# Editing a minibinder against a four-helix bundle protein

The target was a four-helix bundle protein from Acidobacteriota, possibly a single domain of a longer chain. Its binding site lay almost entirely on helices and combined nonpolar side chains with charged ones.

Target sequence: MNDPEVTMQNALPKNPLIAHSKALEAAGMAIALVIRVPAPLKSIADQAIRSASSVPANLSEGHGRFGRDRMHHWRIAYASAKEIDTHLRLLAQAGAIDKSRTNTALELFDQVRAMTWRLINPTG

Starting minibinder, 75 residues: MESVNLLIKIAEMQYKVVKENYPKYYPQFAKLFEKFEKIINDPKFEKNLEPFFDIIEKITKEYSKVLKEYEKENQ

Computed backbone of the complex, before any changes:
Amino acid sequence: MNDPEVTMQNALPKNPLIAHSKALEAAGMAIALVIRVPAPLKSIADQAIRSASSVPANLSEGHGRFGRDRMHHWRIAYASAKEIDTHLRLLAQAGAIDKSRTNTALELFDQVRAMTWRLINPTG
Amino acid sequence: MESVNLLIKIAEMQYKVVKENYPKYYPQFAKLFEKFEKIINDPKFEKNLEPFFDIIEKITKEYSKVLKEYEKENQ
């Protein structure tokens, strides 16, 4: 695994501030976008909310941990960012949420995924 | 319910981020958060969520502006 001191340029003191701050932006935007979706698609909207909130939460959890524990949380954050992408696309295709705001949220989660990928794979 | 509580948590974390890391933008953000706290502490909060949804939209937009302005200053 990565040396915590050497990888701090890609890790949470600087990069996790940016990654975590961006993840909060993405999550807030996604949740605000989907929170009013009514039945019958409310179940998908609720899943989107949980996935969106999981991204910044797990970035924060990984920051406070080391080794495999840290990597586990960062991998969960990465997977959650992929999951929210699917939920948002489904809701937009169904006409339940605004497509322009959806594209903005998707772009933010793309950035978050890229930042998280670099935290997990610092050699790349 | 759970979704409302998650939005509250997100907003509170956004507040912390702005306060701790973007102090130039904190005064404007703090005014929104004063209104946010009044809304979520209102005894009638759960009876009418529209003020909550409205303030969340404003907080979301303001937070995005803070991050965008910061990125411009550091690019």

The binder's first helix lay against target Leu24, Ile31, Ile35, Ile49 and Ser53, while its third helix reached target Lys22, Glu25, Arg36 and Arg101. All structures and outcomes here were computed, with no measured affinities behind them. Each mutant was built from and compared with the reference, the best design up to that point, and its edits were dropped unless stated otherwise.

## E50F and S64Q

Together, E50F and S64Q were predicted to be severely damaging. In the reference, binder Glu50 formed a salt bridge with target Arg36, and binder Ser64 hydrogen-bonded to target Glu25. Phenylalanine carries no charge and glutamine is longer than serine, so either pairing may have suffered, but the mutant could not be placed reliably on the target.

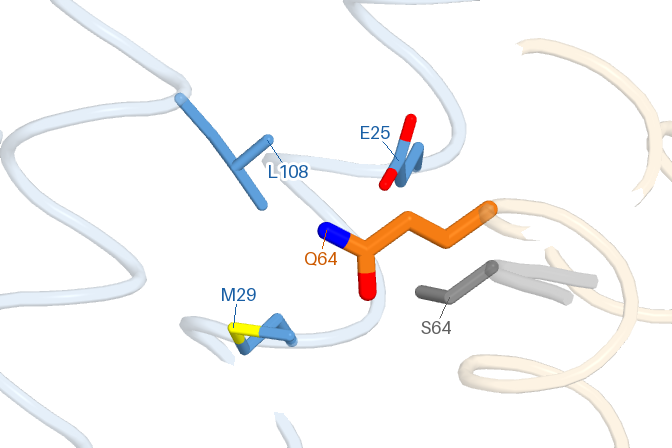
S64Q is shown with the old side chain in gray, the new one in orange, and target Glu25, Met29 and Leu108 in blue. Dashes in these pictures mark polar contacts in a single prediction; only those that persist from model to model count as bonds in the text.

## I10M, Y22L, F53L and Y63S

The mutant carrying I10M, Y22L, F53L and Y63S was predicted to be highly damaging. Binder Met10 reached target Leu24, Ala27 and Ile31, but binder Leu53 lost target Arg36. Binder Ser63 gave up the tyrosine's packing and its hydrogen bond to the target Ser21 backbone, and binder Gln14 also lost its hydrogen bond. Removing aromatic bulk probably loosened the interface.

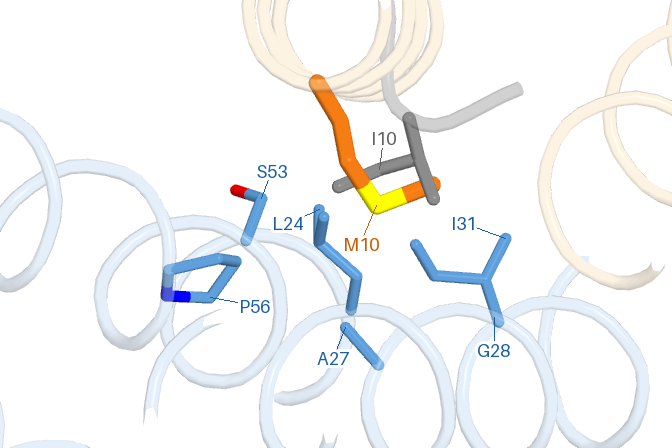
I10M is shown with target Leu24, Ala27, Ile31 and Ser53.

## I10W, Y22F, F53M and E71F

Predictions rated I10W, Y22F, F53M and E71F as severely damaging. No dependable bound structure emerged. Tryptophan may have been too large for the space beside target Ser53, and E71F removed the charge that had paired with target Lys22.

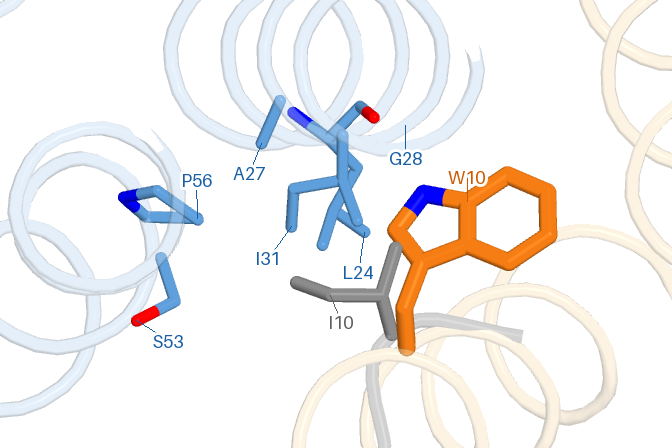
I10W is overlaid on the reference pose near target Leu24, Ile31 and Ser53.

## Q14L, F29M, E50D and Y63S

Combining Q14L, F29M, E50D and Y63S was predicted to be very damaging. Binder Gln14 and Tyr63 had hydrogen-bonded to the target backbone at Leu24 and Ser21, respectively. A leucine side chain cannot make such a bond and serine probably fell short, though the new geometry was uncertain.

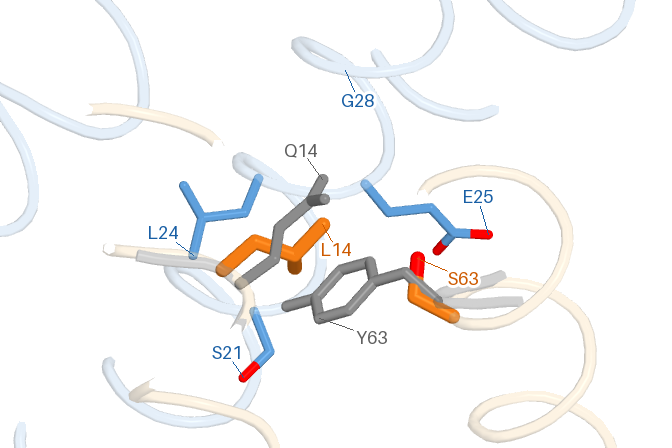
Q14L and Y63S are overlaid on the reference pose beside target Ser21, Leu24 and Glu25.

## V17T, F53D, S64K and L67K

A strongly damaging effect was predicted for V17T, F53D, S64K and L67K. Binder Phe53 had rested against target Ile35 and Arg36, and binder Leu67 against target Ser21 and Glu25. Putting charges at these packing positions may have been costly, but there was no trustworthy complex to inspect.

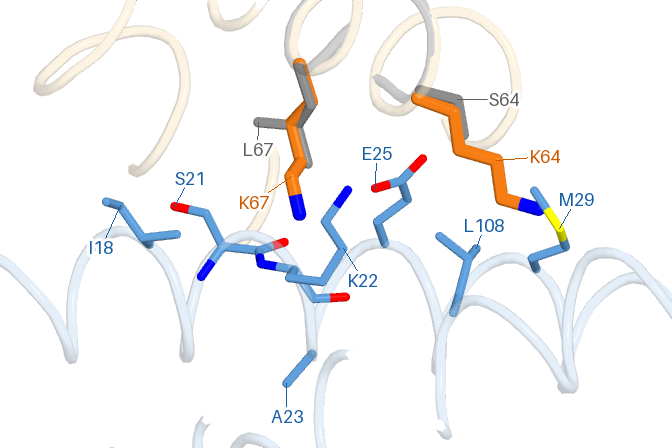
L67K and S64K are overlaid on the reference pose near target Ser21, Lys22 and Glu25.

## E2D, I10T, V17Y and Y22L

E2D, I10T, V17Y and Y22L were jointly predicted to be highly damaging. Binder Val17 had only grazed target His20, Ser21 and Leu24, where tyrosine might not have fitted, and threonine made binder position 10 more polar. With the binding mode unresolved, both explanations remained tentative.

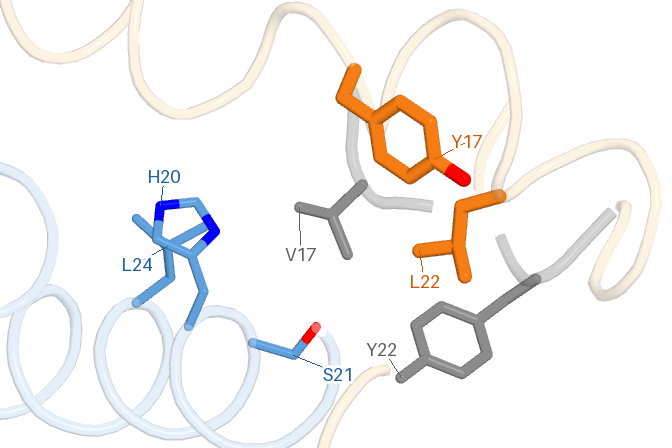
V17Y and Y22L are overlaid on the reference pose by target His20, Ser21 and Leu24.

## L6Y, I10V, Q14K and F53Q

The set L6Y, I10V, Q14K and F53Q was predicted to be severely damaging. Binder Gln53 gained hydrogen bonds to target Arg36 and the Ile35 backbone, and binder Tyr6 and Val10 both met target Ser53. Binder Lys14, however, lost the hydrogen bond to target Leu24. New polar contacts must repay the cost of shedding water, and these may not have offset the losses.

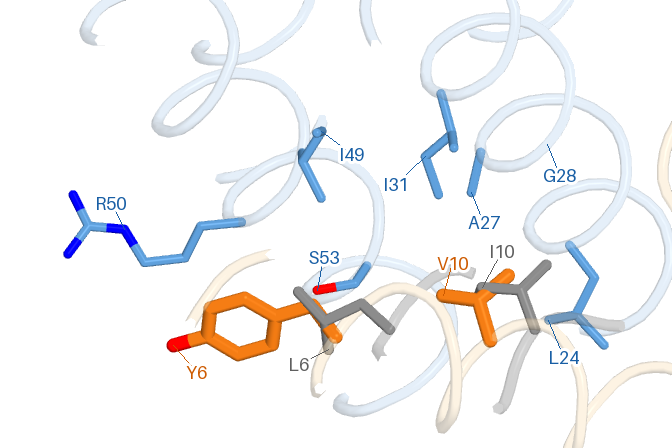
I10V and L6Y appear with target Ile31, Ile49, Arg50 and Ser53.

## E50D and E57D

E50D and E57D were predicted to be strongly advantageous, and this mutant became the reference. Both acidic side chains on the third helix were shortened, losing their respective salt bridges to target Arg36 and Arg101. Elsewhere, binder loop residue Tyr22 settled against target Ser21 and hydrogen-bonded to it. The binder may have seated differently, since contacts at the edited positions did not explain the gain.

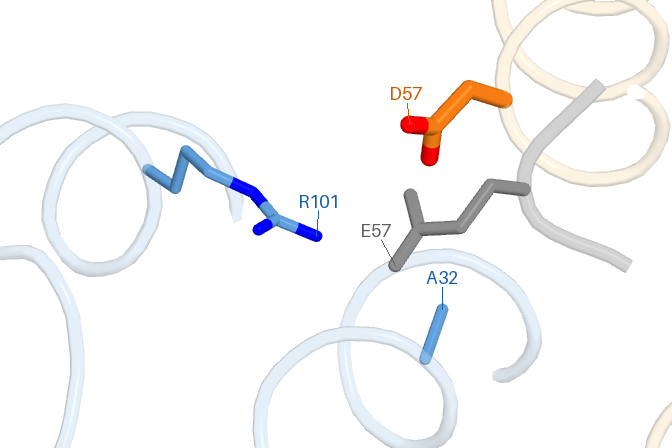
E57D appears with target Ala32 and Arg101.

## N21R and Y63G

Pairing N21R with Y63G was predicted to be very damaging. Binder Asn21 had touched target Leu17, while binder Tyr63 covered target Ser21, Leu24 and Glu25. Glycine removes that cover and tends to destabilize helices, a plausible cause, although the mutant had no well-defined placement.

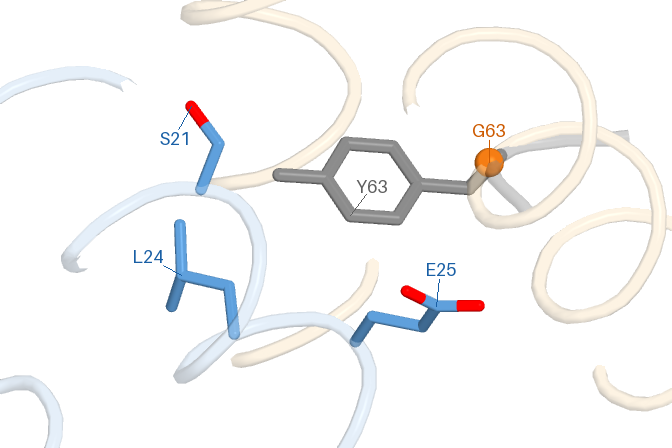
Y63G is overlaid on the reference pose beside target Ser21, Leu24 and Glu25.

## Q14M and F53Y

For Q14M with F53Y, the predicted effect was severely damaging. Binder Tyr53 still lay against target Ile35 and Arg36, and the start of the first helix gained contacts. Binder Met14 stayed on target Leu24 but could not donate a hydrogen bond to its backbone. That loss was a likely cause, though the added hydroxyl of Tyr53 could have contributed.

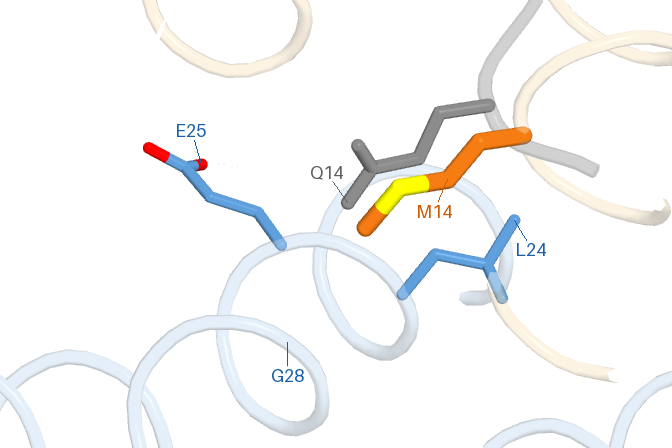
Q14M is shown with target Leu24, Glu25 and Gly28.

## L7W and Y63F

L7W and Y63F were predicted to be advantageous and were carried forward. Binder Trp7 traded contact with target Ala32 and Ile35 for packing and a backbone hydrogen bond at target Gly28. Binder Phe63 lost target Ser21 but still covered target Leu24 and Glu25, suggesting that the ring mattered more than the hydroxyl. Binder Ile10 and Ile56 also gained packing.

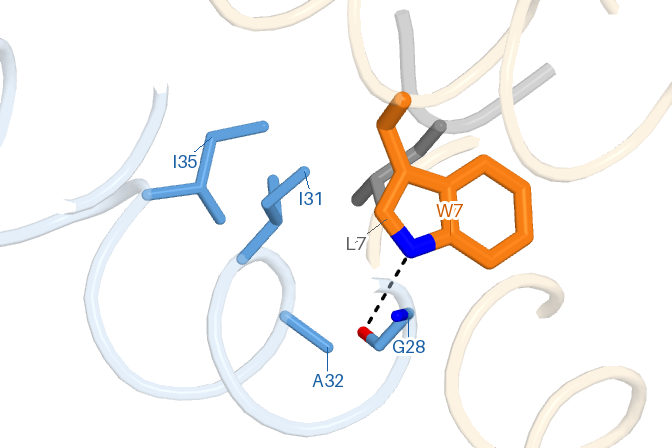
L7W is shown with target Gly28, Ile31, Ala32 and Ile35.

## Q14M and F53R

Q14M alongside F53R was predicted to be highly damaging. Methionine again removed the group that bonded to target Leu24, and arginine would have brought positive charge near target Arg36. Repulsion was plausible, but the modelled complex was too uncertain to show it.

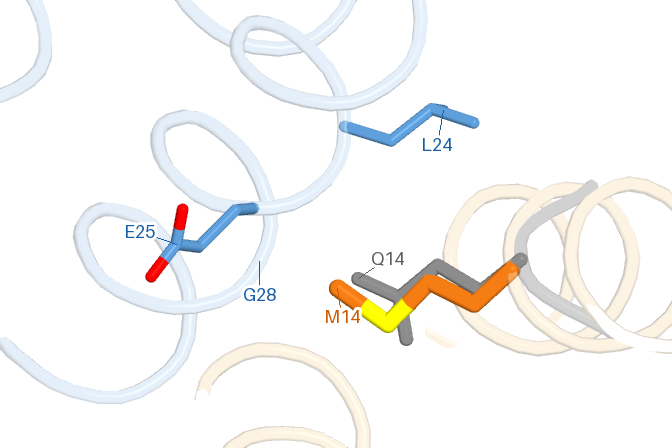
Q14M is overlaid on the reference pose near target Leu24, Glu25 and Gly28.

## Q14I and F29M

Predictions marked Q14I and F29M as severely damaging. The mutant found no convincing position on the target. Because binder Phe29, on the second helix, had made no lasting target contact, suspicion fell on losing binder Gln14, although an effect on the binder's fold remained possible.

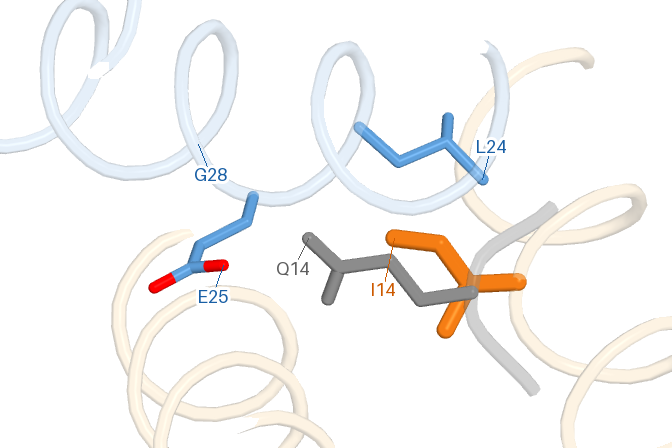
Q14I appears with target Leu24, Glu25 and Gly28.

## L6R and F53I

L6R with F53I was predicted to be damaging. Binder Arg6 kept contact with target Ile49, but binder Ile53 only brushed target Ile35 and Arg36, and binder Ile10 left target Ser53. A salt bridge gained between binder Asp50 and target Arg36 apparently could not make up for the reduced packing.

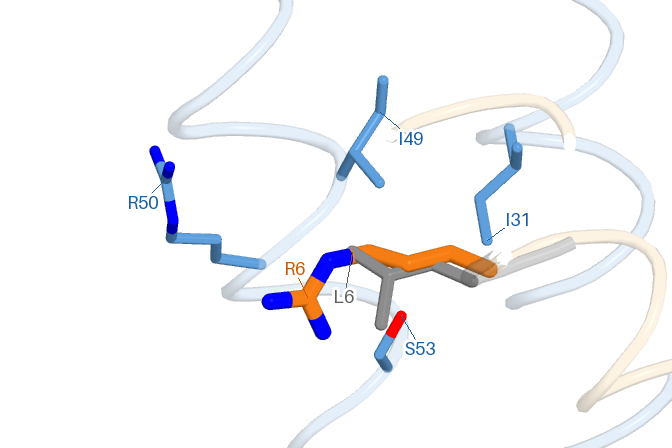
L6R appears with target Ile31, Ile49, Arg50 and Ser53.

## L6Q, W7A, D57E and T60S

An advantageous effect was predicted for L6Q, W7A, D57E and T60S, so all four entered the reference. Binder Gln6 reached target Arg50 as well as Ile49, whereas the smaller Ala7 and Ser60 made little contact. Binder Glu57 kept the salt bridge to target Arg101 that Asp57 had by then formed. Binder Ile10 gained target Ile31, and binder Asp50 and Asp54 paired with target Arg36. Trimming side chains may have let their neighbours approach more closely.

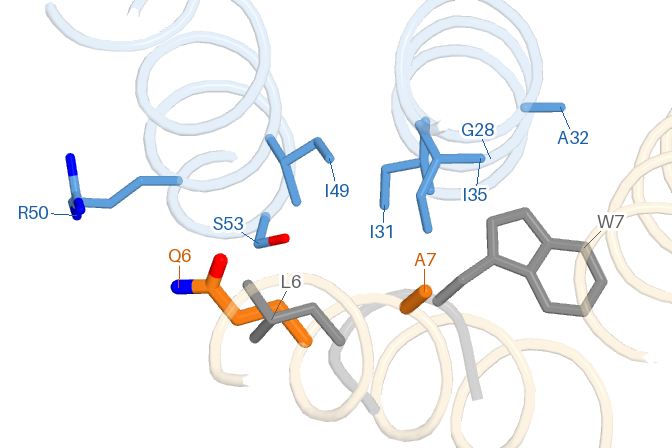
L6Q and W7A are shown with target Gly28, Ile31, Ile35, Ile49 and Arg50.

## E2Q and E57Y

E2Q and E57Y were predicted to be tolerated but essentially neutral, leaving the reference unchanged. Salt bridges to target Arg50 and Arg101 disappeared, while binder Tyr57 lay against target Ala32 and Arg101, and binder Ile56 and Ser60 gained contacts. Added packing may have balanced the lost charge pairs.

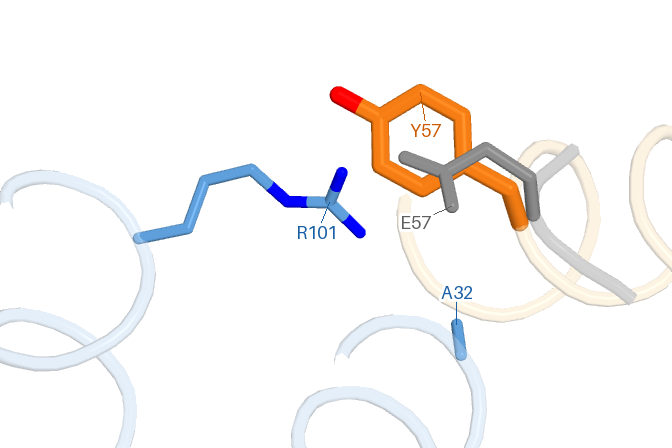
E57Y is shown with target Ala32 and Arg101.

## The design with L6Q, L7A, E50D, T60S and Y63F

The best design overall carried these five net edits, with binder position 57 back at glutamate. It was predicted to bind far better than the start, and its interface was modelled with confidence.

Final sequence: MESVNQAIKIAEMQYKVVKENYPKYYPQFAKLFEKFEKIINDPKFEKNLDPFFDIIEKISKEFSKVLKEYEKENQ

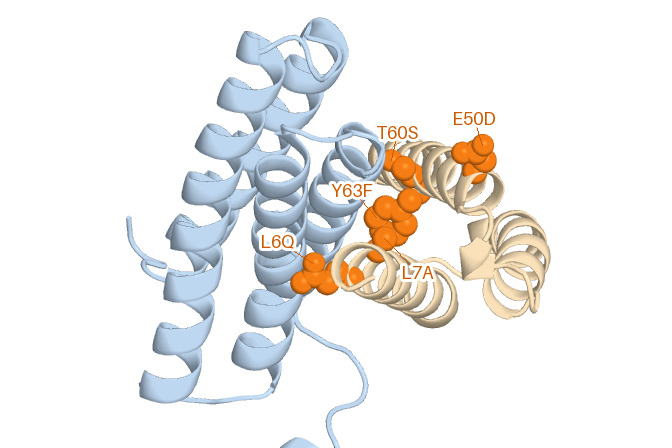
The whole complex shows the target in pale blue, the binder in pale orange, and side chains that differ from the start as orange spheres.

## What this target wants from a binder

Because edits always came in groups, preferences at single positions were inferences. On the binder's first helix, the predictions favored Gln14, which hydrogen-bonded to the target Leu24 backbone, and a medium-sized nonpolar Ile10 among target Leu24, Ala27, Ile31 and Ser53. On the third helix, they favored Phe53 against target Ile35 and Arg36, and an aromatic ring at position 63 over target Leu24 and Glu25. The binder's loop Tyr22 supplied a hydrogen bond to target Ser21.

Around that core, the favored design kept acidic binder residues at 50, 54 and 71, facing target Arg36 and Lys22, and binder Ser64 and Leu67 beside target Glu25. Binder positions 6, 7, 57 and 60 were more forgiving, and individual salt bridges were a poor guide to outcome. The predictions argued against replacing binder Ile10, Gln14, Tyr22 or Phe53, even with similar side chains, and against shrinking position 63 to serine or glycine.